Client: The target is the type VI secretion system protein ImpM from Alphaproteobacteria, or possibly one domain of it: MPRGVLTAPFAGFFGKLPTTGDFVARGLPDGFRLKWDPWVARHLAPRLNRRWPDGGLRFRLVSGGRIAAGVILPGADRVGRAFPLSLILIAPALPDPEGLEGWCDAAGTLDPNLGADTLWDALEALPVPEGAGTDAPFLIWARGQPPLPLDPAAPDAALDQFLPV

The starting design is an 89-residue minibinder: MKSPEEERLVLRKIAYLALFLHEDGLRVEQLSPDETDAFIVAARRAVRRGDPELLRRANERVREMGPEGYRALVEALRANPRLNRFVFG

What is the site like?

Consultant: All structures and outcomes here come from a prediction model, not from measurement, and real binding may differ. At one end, target Val5 and Leu6 form a hydrophobic patch, met by binder Phe20, Phe39 and Ala42, while binder Asp24 hydrogen-bonds to their backbone. In the middle, Val41 on the binder's second helix rests against target Phe10, Gly27 and Pro29. Further along that helix, Arg44 pairs with target Asp30, and Arg45, Arg48 and Arg49 face the acidic residues around target Trp120.

Client: How does a variant with Asp37Lys and Arg44Phe fare?

Consultant: It is far inferior by the score, so the starting design remains the baseline. Binder Asp37 hydrogen-bonds to the backbone of target Gly31, despite the like charge of target Asp30 nearby. Lysine cannot accept such a bond, and phenylalanine cannot replace the Arg44 salt bridge. Either loss could matter, but the variant cannot be placed reliably, so its contacts are unknown.

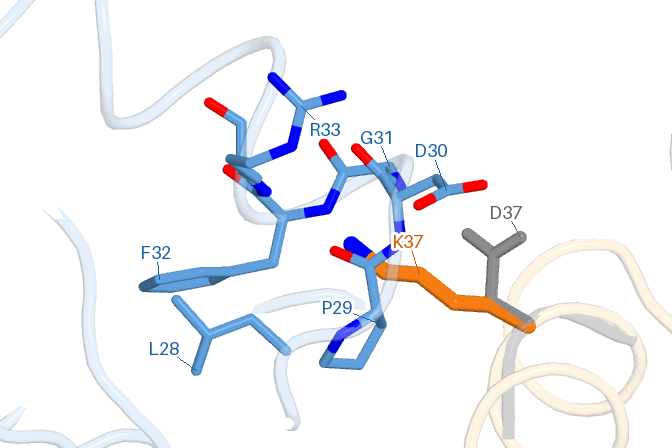
Asp37Lys overlaid on the baseline pose near target Pro29, Asp30 and Gly31, with the old side chain gray, the new one orange and target residues blue. The close-ups each come from a single predicted structure, whose polar contacts are dashed; the text follows the consensus of the predictions, so the two can differ.

Client: What about Asp34Leu with Arg44Asp?

Consultant: That pair is predicted to impair binding severely. Binder Leu34 lies against target Gly64 as the aspartate does. Binder Asp44, however, loses the salt bridge to target Asp30 and only grazes target Trp120, and binder Arg49 loses its bridge to target Glu124. Reversing a charge beside an acidic surface is the likely problem, though neither edit is tested alone.

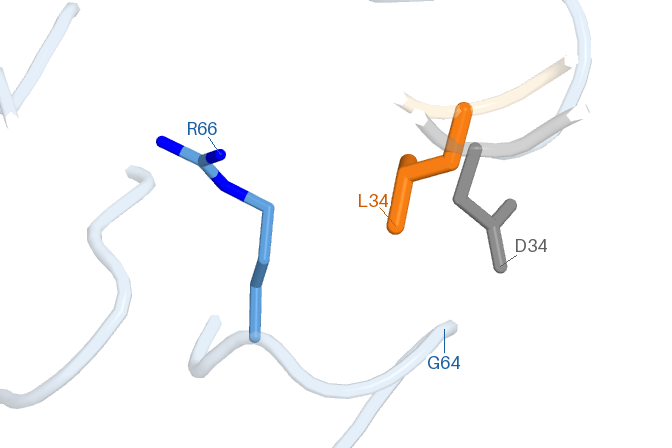
Asp34Leu beside target Gly64 and Arg66.

Client: And Phe20Leu with Phe39Tyr?

Consultant: This variant is a better predicted binder and becomes the baseline. Leu20, on the binder's first helix, still meets target Val5, and Tyr39, on the second, still covers target Val5 and Leu6. Binder Asp24 keeps its hydrogen bond to target Val5 but loses its packing there and its bond to target Leu6, from which binder Leu26 also eases away. These contacts do not explain the gain.

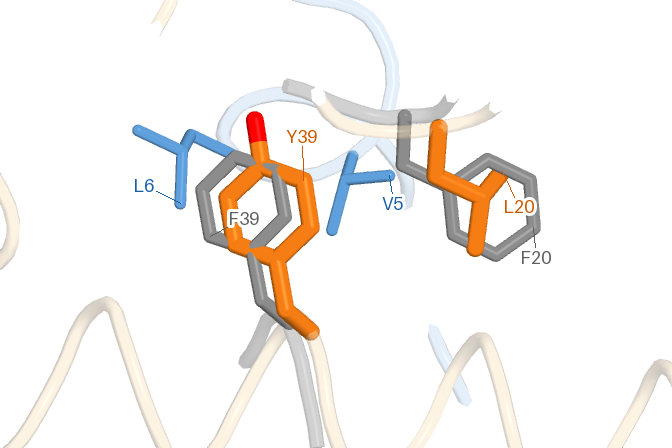
Phe20Leu and Phe39Tyr with target Val5 and Leu6.

Client: What do Asp24Leu and Leu26Trp do?

Consultant: They give a much poorer predicted binder. Leu24, on the binder's first helix, touches target Gly4 and Val5, and Trp26, in the following loop, makes fuller contact with target Leu6. But leucine cannot form the aspartate's hydrogen bond to the target Val5 backbone, and the extra hydrophobic contact may not make up for it.

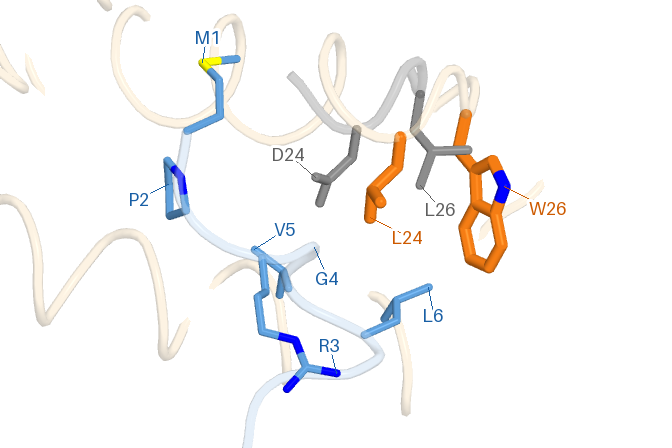
Asp24Leu and Leu26Trp near target Gly4, Val5 and Leu6.

Client: How about Glu35Asp?

Consultant: It is about level by the score and is not kept. This position on the binder's second helix leans on target Leu6 with either residue, so shortening the side chain while preserving its charge seems to change little.

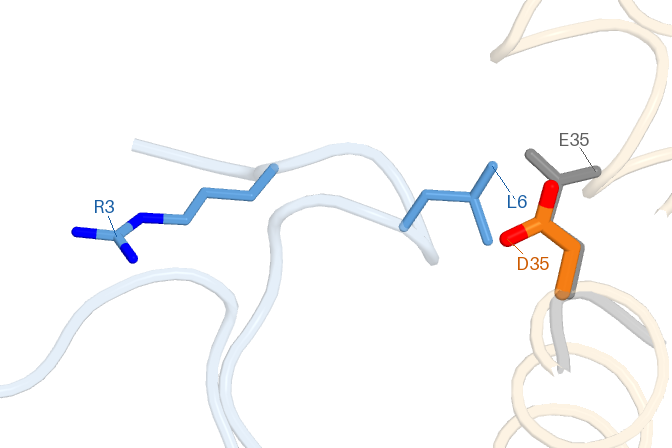
Glu35Asp with target Arg3 and Leu6.

Client: What happens with Asp24Asn, Asp37Arg, Val41His and Arg45Met together?

Consultant: They are predicted to impair binding greatly, and no trustworthy arrangement of the complex emerges. In the baseline, the two binder aspartates bond to the backbone at target Val5 and Gly31, binder Val41 nestles between target Phe10 and the Gly27 to Pro29 loop, and binder Arg45 pairs with target Glu124. With so much of the interface altered, no single edit can be blamed.

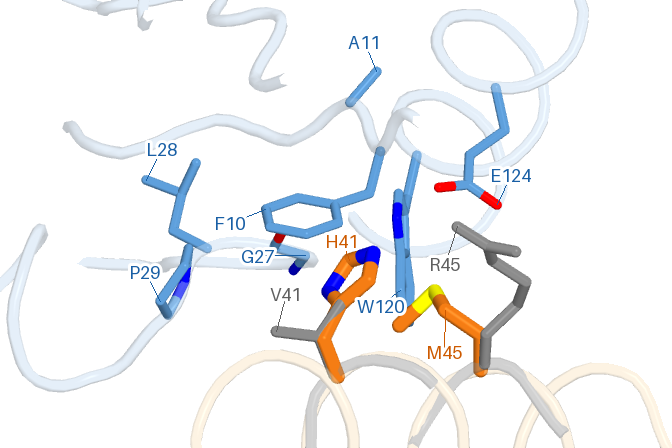
Val41His and Arg45Met overlaid on the baseline pose near target Phe10, Pro29, Trp120 and Glu124.

Client: And Asp37Pro, Tyr39Phe, Arg49His and Arg82Gly?

Consultant: By the score this variant is far inferior, and its position on the target is again uncertain. Proline removes the binder side chain that bonds to target Gly31 and may distort the second helix. Histidine, mostly uncharged, is a weak substitute in the salt bridge to target Glu124. Binder Phe39 restores the starting residue, while Arg82, on the binder's fifth helix, only skims target Gly31 beforehand. Their separate effects are unknown.

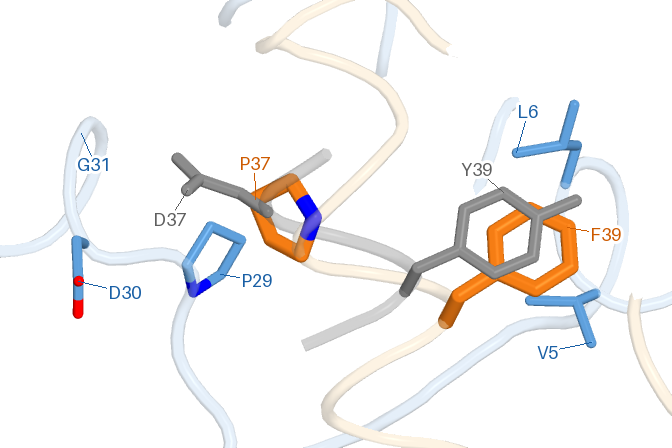
Asp37Pro and Tyr39Phe with target Val5, Leu6, Pro29, Asp30 and Gly31.

Client: What does Arg45His do alone?

Consultant: It makes a poorer predicted binder. Binder His45 still lies against target Trp120 and Glu124, but the salt bridge to Glu124 disappears, as does the one from binder Arg49. This suggests that the position needs a long, positively charged side chain as well as surface contact.

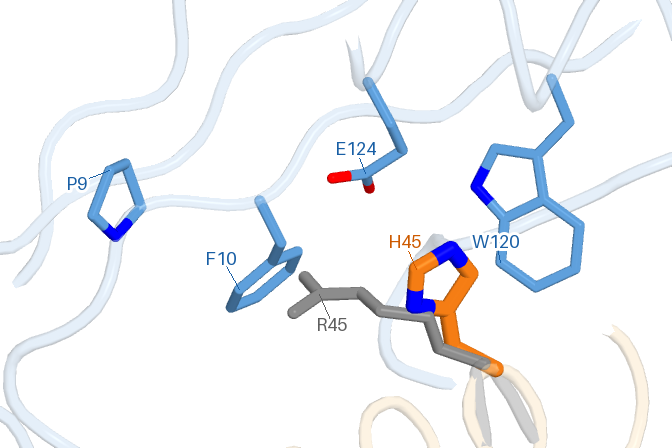
Arg45His beside target Trp120 and Glu124.

Client: How do Glu35Leu and Arg49Gln compare with the baseline?

Consultant: They are far inferior by the score. Binder Leu35 stays against target Leu6, but binder Gln49 gives up the bridge to target Glu124 and finds no lasting partner. The hydrophobic end also shifts: target Leu6 gains contact with binder Asp24 and loses it with binder Tyr39, and binder Ala42 leaves target Val5. The lost charge, the shifted fit or both may be responsible.

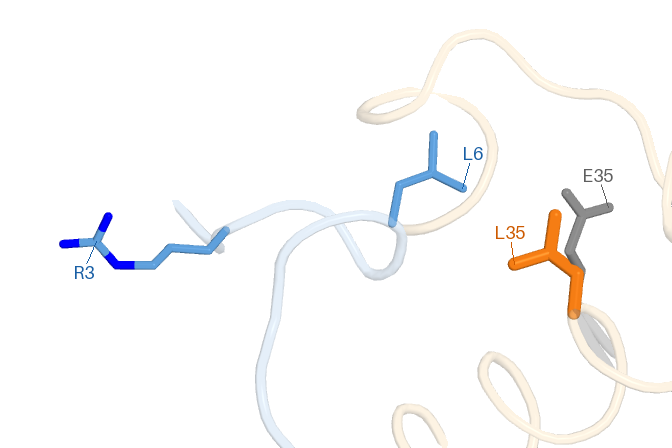
Glu35Leu near target Arg3 and Leu6.

Client: What about Asp24Ser?

Consultant: This single edit is predicted to impair binding sharply. Binder Ser24 only brushes target Gly4 and Val5, and the backbone hydrogen bond is gone. Serine is polar, but short and uncharged. Together with the leucine and asparagine variants, which carry other edits too, this suggests that the target backbone here favors a carboxylate.

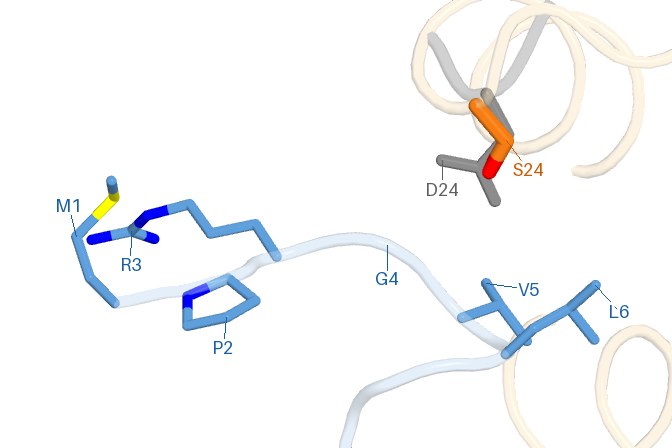
Asp24Ser with target Gly4, Val5 and Leu6.

Client: And Ala42Leu?

Consultant: The result is a poorer predicted binder. Leu42, on the binder's second helix, touches target Val5 as alanine does, and binder Asp24 regains its packing against target Val5 and its bond to target Leu6. However, binder Arg44 loses its salt bridge to target Asp30. The added bulk may nudge the helix, helping one end at the expense of the other.

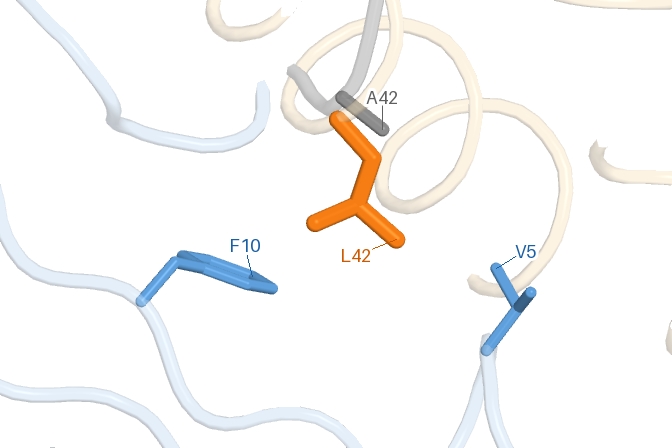
Ala42Leu beside target Val5 and Phe10.

Client: What comes of His22Tyr, Val28Ile, Glu35Asp and Ala43Val?

Consultant: The combination is superior by the score, and all four edits enter the baseline. Binder Asp35 keeps touching target Leu6 and adds a salt bridge to target Arg66, while binder Leu26 settles back against target Leu6. Binder positions 22, 28 and 43 have no consistent target contact before or after, though they might adjust the binder's own packing. Since Glu35Asp alone changes little, the gain cannot simply be assigned to it.

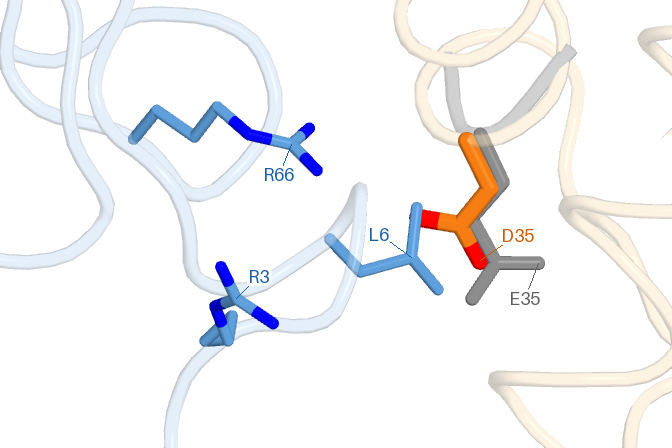
Glu35Asp with target Arg3, Leu6 and Arg66.

Client: How does Leu20His with Val41Leu fare?

Consultant: It is a much poorer predicted binder. Binder His20 still meets target Val5, binder Leu41 keeps target Phe10, Gly27, Leu28 and Pro29 as neighbors, and binder Arg48 even gains a hydrogen bond to the target Asp117 backbone. The contacts do not account for the drop. Histidine may be too polar for its patch, or leucine the wrong shape for its niche.

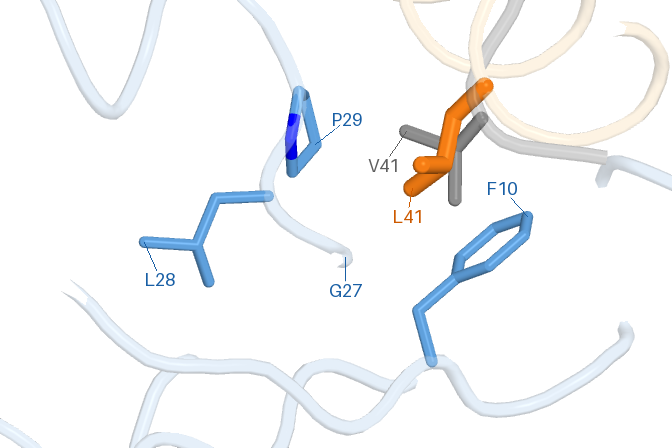
Val41Leu among target Phe10, Gly27, Leu28 and Pro29.

Client: What about Tyr39Ala?

Consultant: That edit is predicted to impair binding. The binder's ring covers target Val5 and Leu6, whereas alanine scarcely reaches Leu6. Binder Leu26 and Ala42 also lose their hold on that patch. Binder Leu20 and Asp24 gain contacts there, apparently too little to replace the broad aromatic surface.

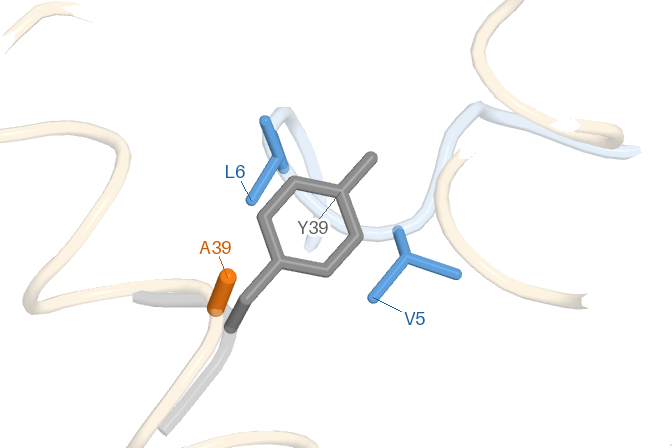
Tyr39Ala beside target Val5 and Leu6.

Client: And Ala38Val?

Consultant: It is predicted to improve binding and joins the baseline. Ala38, on the binder's second helix, touches only target Phe10. Valine keeps that contact and also reaches target Val5, Leu6 and Arg66. Its branched side chain probably fills spare room between the hydrophobic patch and the middle of the site.

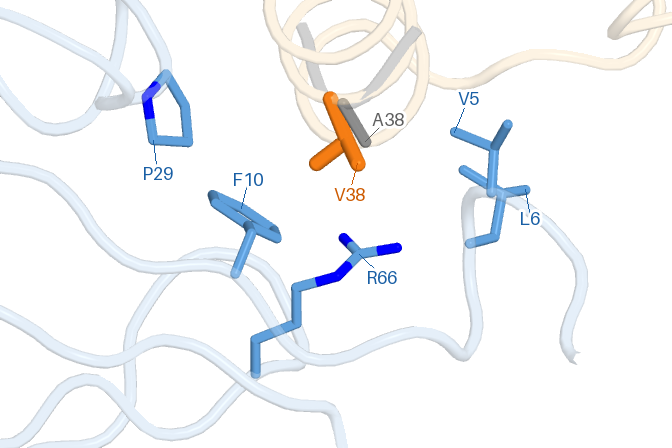
Ala38Val among target Val5, Leu6, Phe10 and Arg66.

Client: What does Asp34Asn do?

Consultant: Predicted binding is essentially unchanged, and the baseline keeps Asp34. Either binder side chain rests against target Gly64, so the negative charge seems to matter little here.

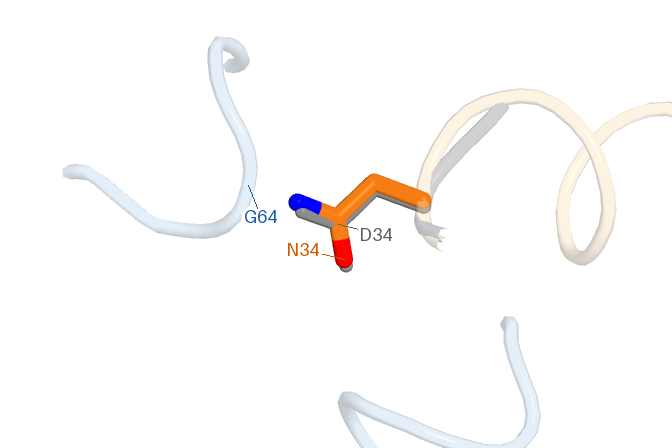
Asp34Asn next to target Gly64.

Client: Which design is best overall?

Consultant: The one carrying Phe20Leu, His22Tyr, Val28Ile, Glu35Asp, Ala38Val, Phe39Tyr and Ala43Val. It is far superior to the start by the score, and its interface is predicted with confidence. Its sequence is: MKSPEEERLVLRKIAYLALLLYEDGLRIEQLSPDDTDVYIVAVRRAVRRGDPELLRRANERVREMGPEGYRALVEALRANPRLNRFVFG

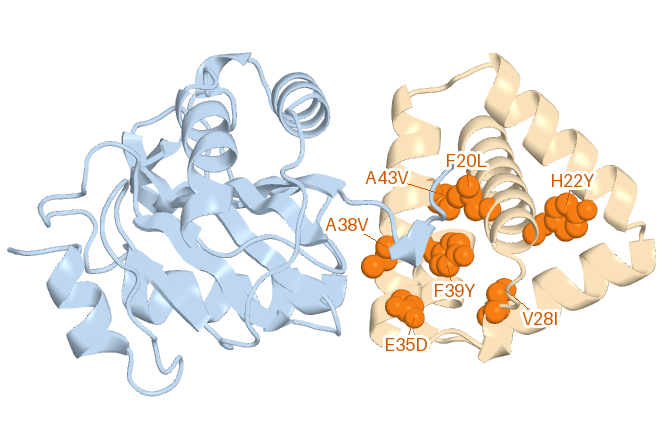
The final complex, with the target pale blue, the binder pale orange and side chains that differ from the start as orange spheres.

Client: So what does this target want from a binder?

Consultant: The predictions favor a helix with a closely fitted hydrophobic face. On the binder, that means valines at 38 and 41 against target Phe10, an aromatic ring at 39 over target Val5 and Leu6, and a small residue at 42, supported by Leu20 from the first helix.

Around that face, they favor binder Asp24 bonding to the target Val5 backbone. Binder Asp37 makes a similar bond to target Gly31, though it is never edited alone, and binder Asp35 can pair with target Arg66. The acidic end appears to suit arginines: binder Arg44 for target Asp30, binder Arg45 for target Glu124, and the unedited binder Arg48 for target Asp117 and Asp121.

They disfavor replacing binder Asp24, stripping the ring from 39, putting leucine at 42 or removing positive charge opposite the acidic residues. Extra bulk appears to pay where there is room for it, as at binder position 38.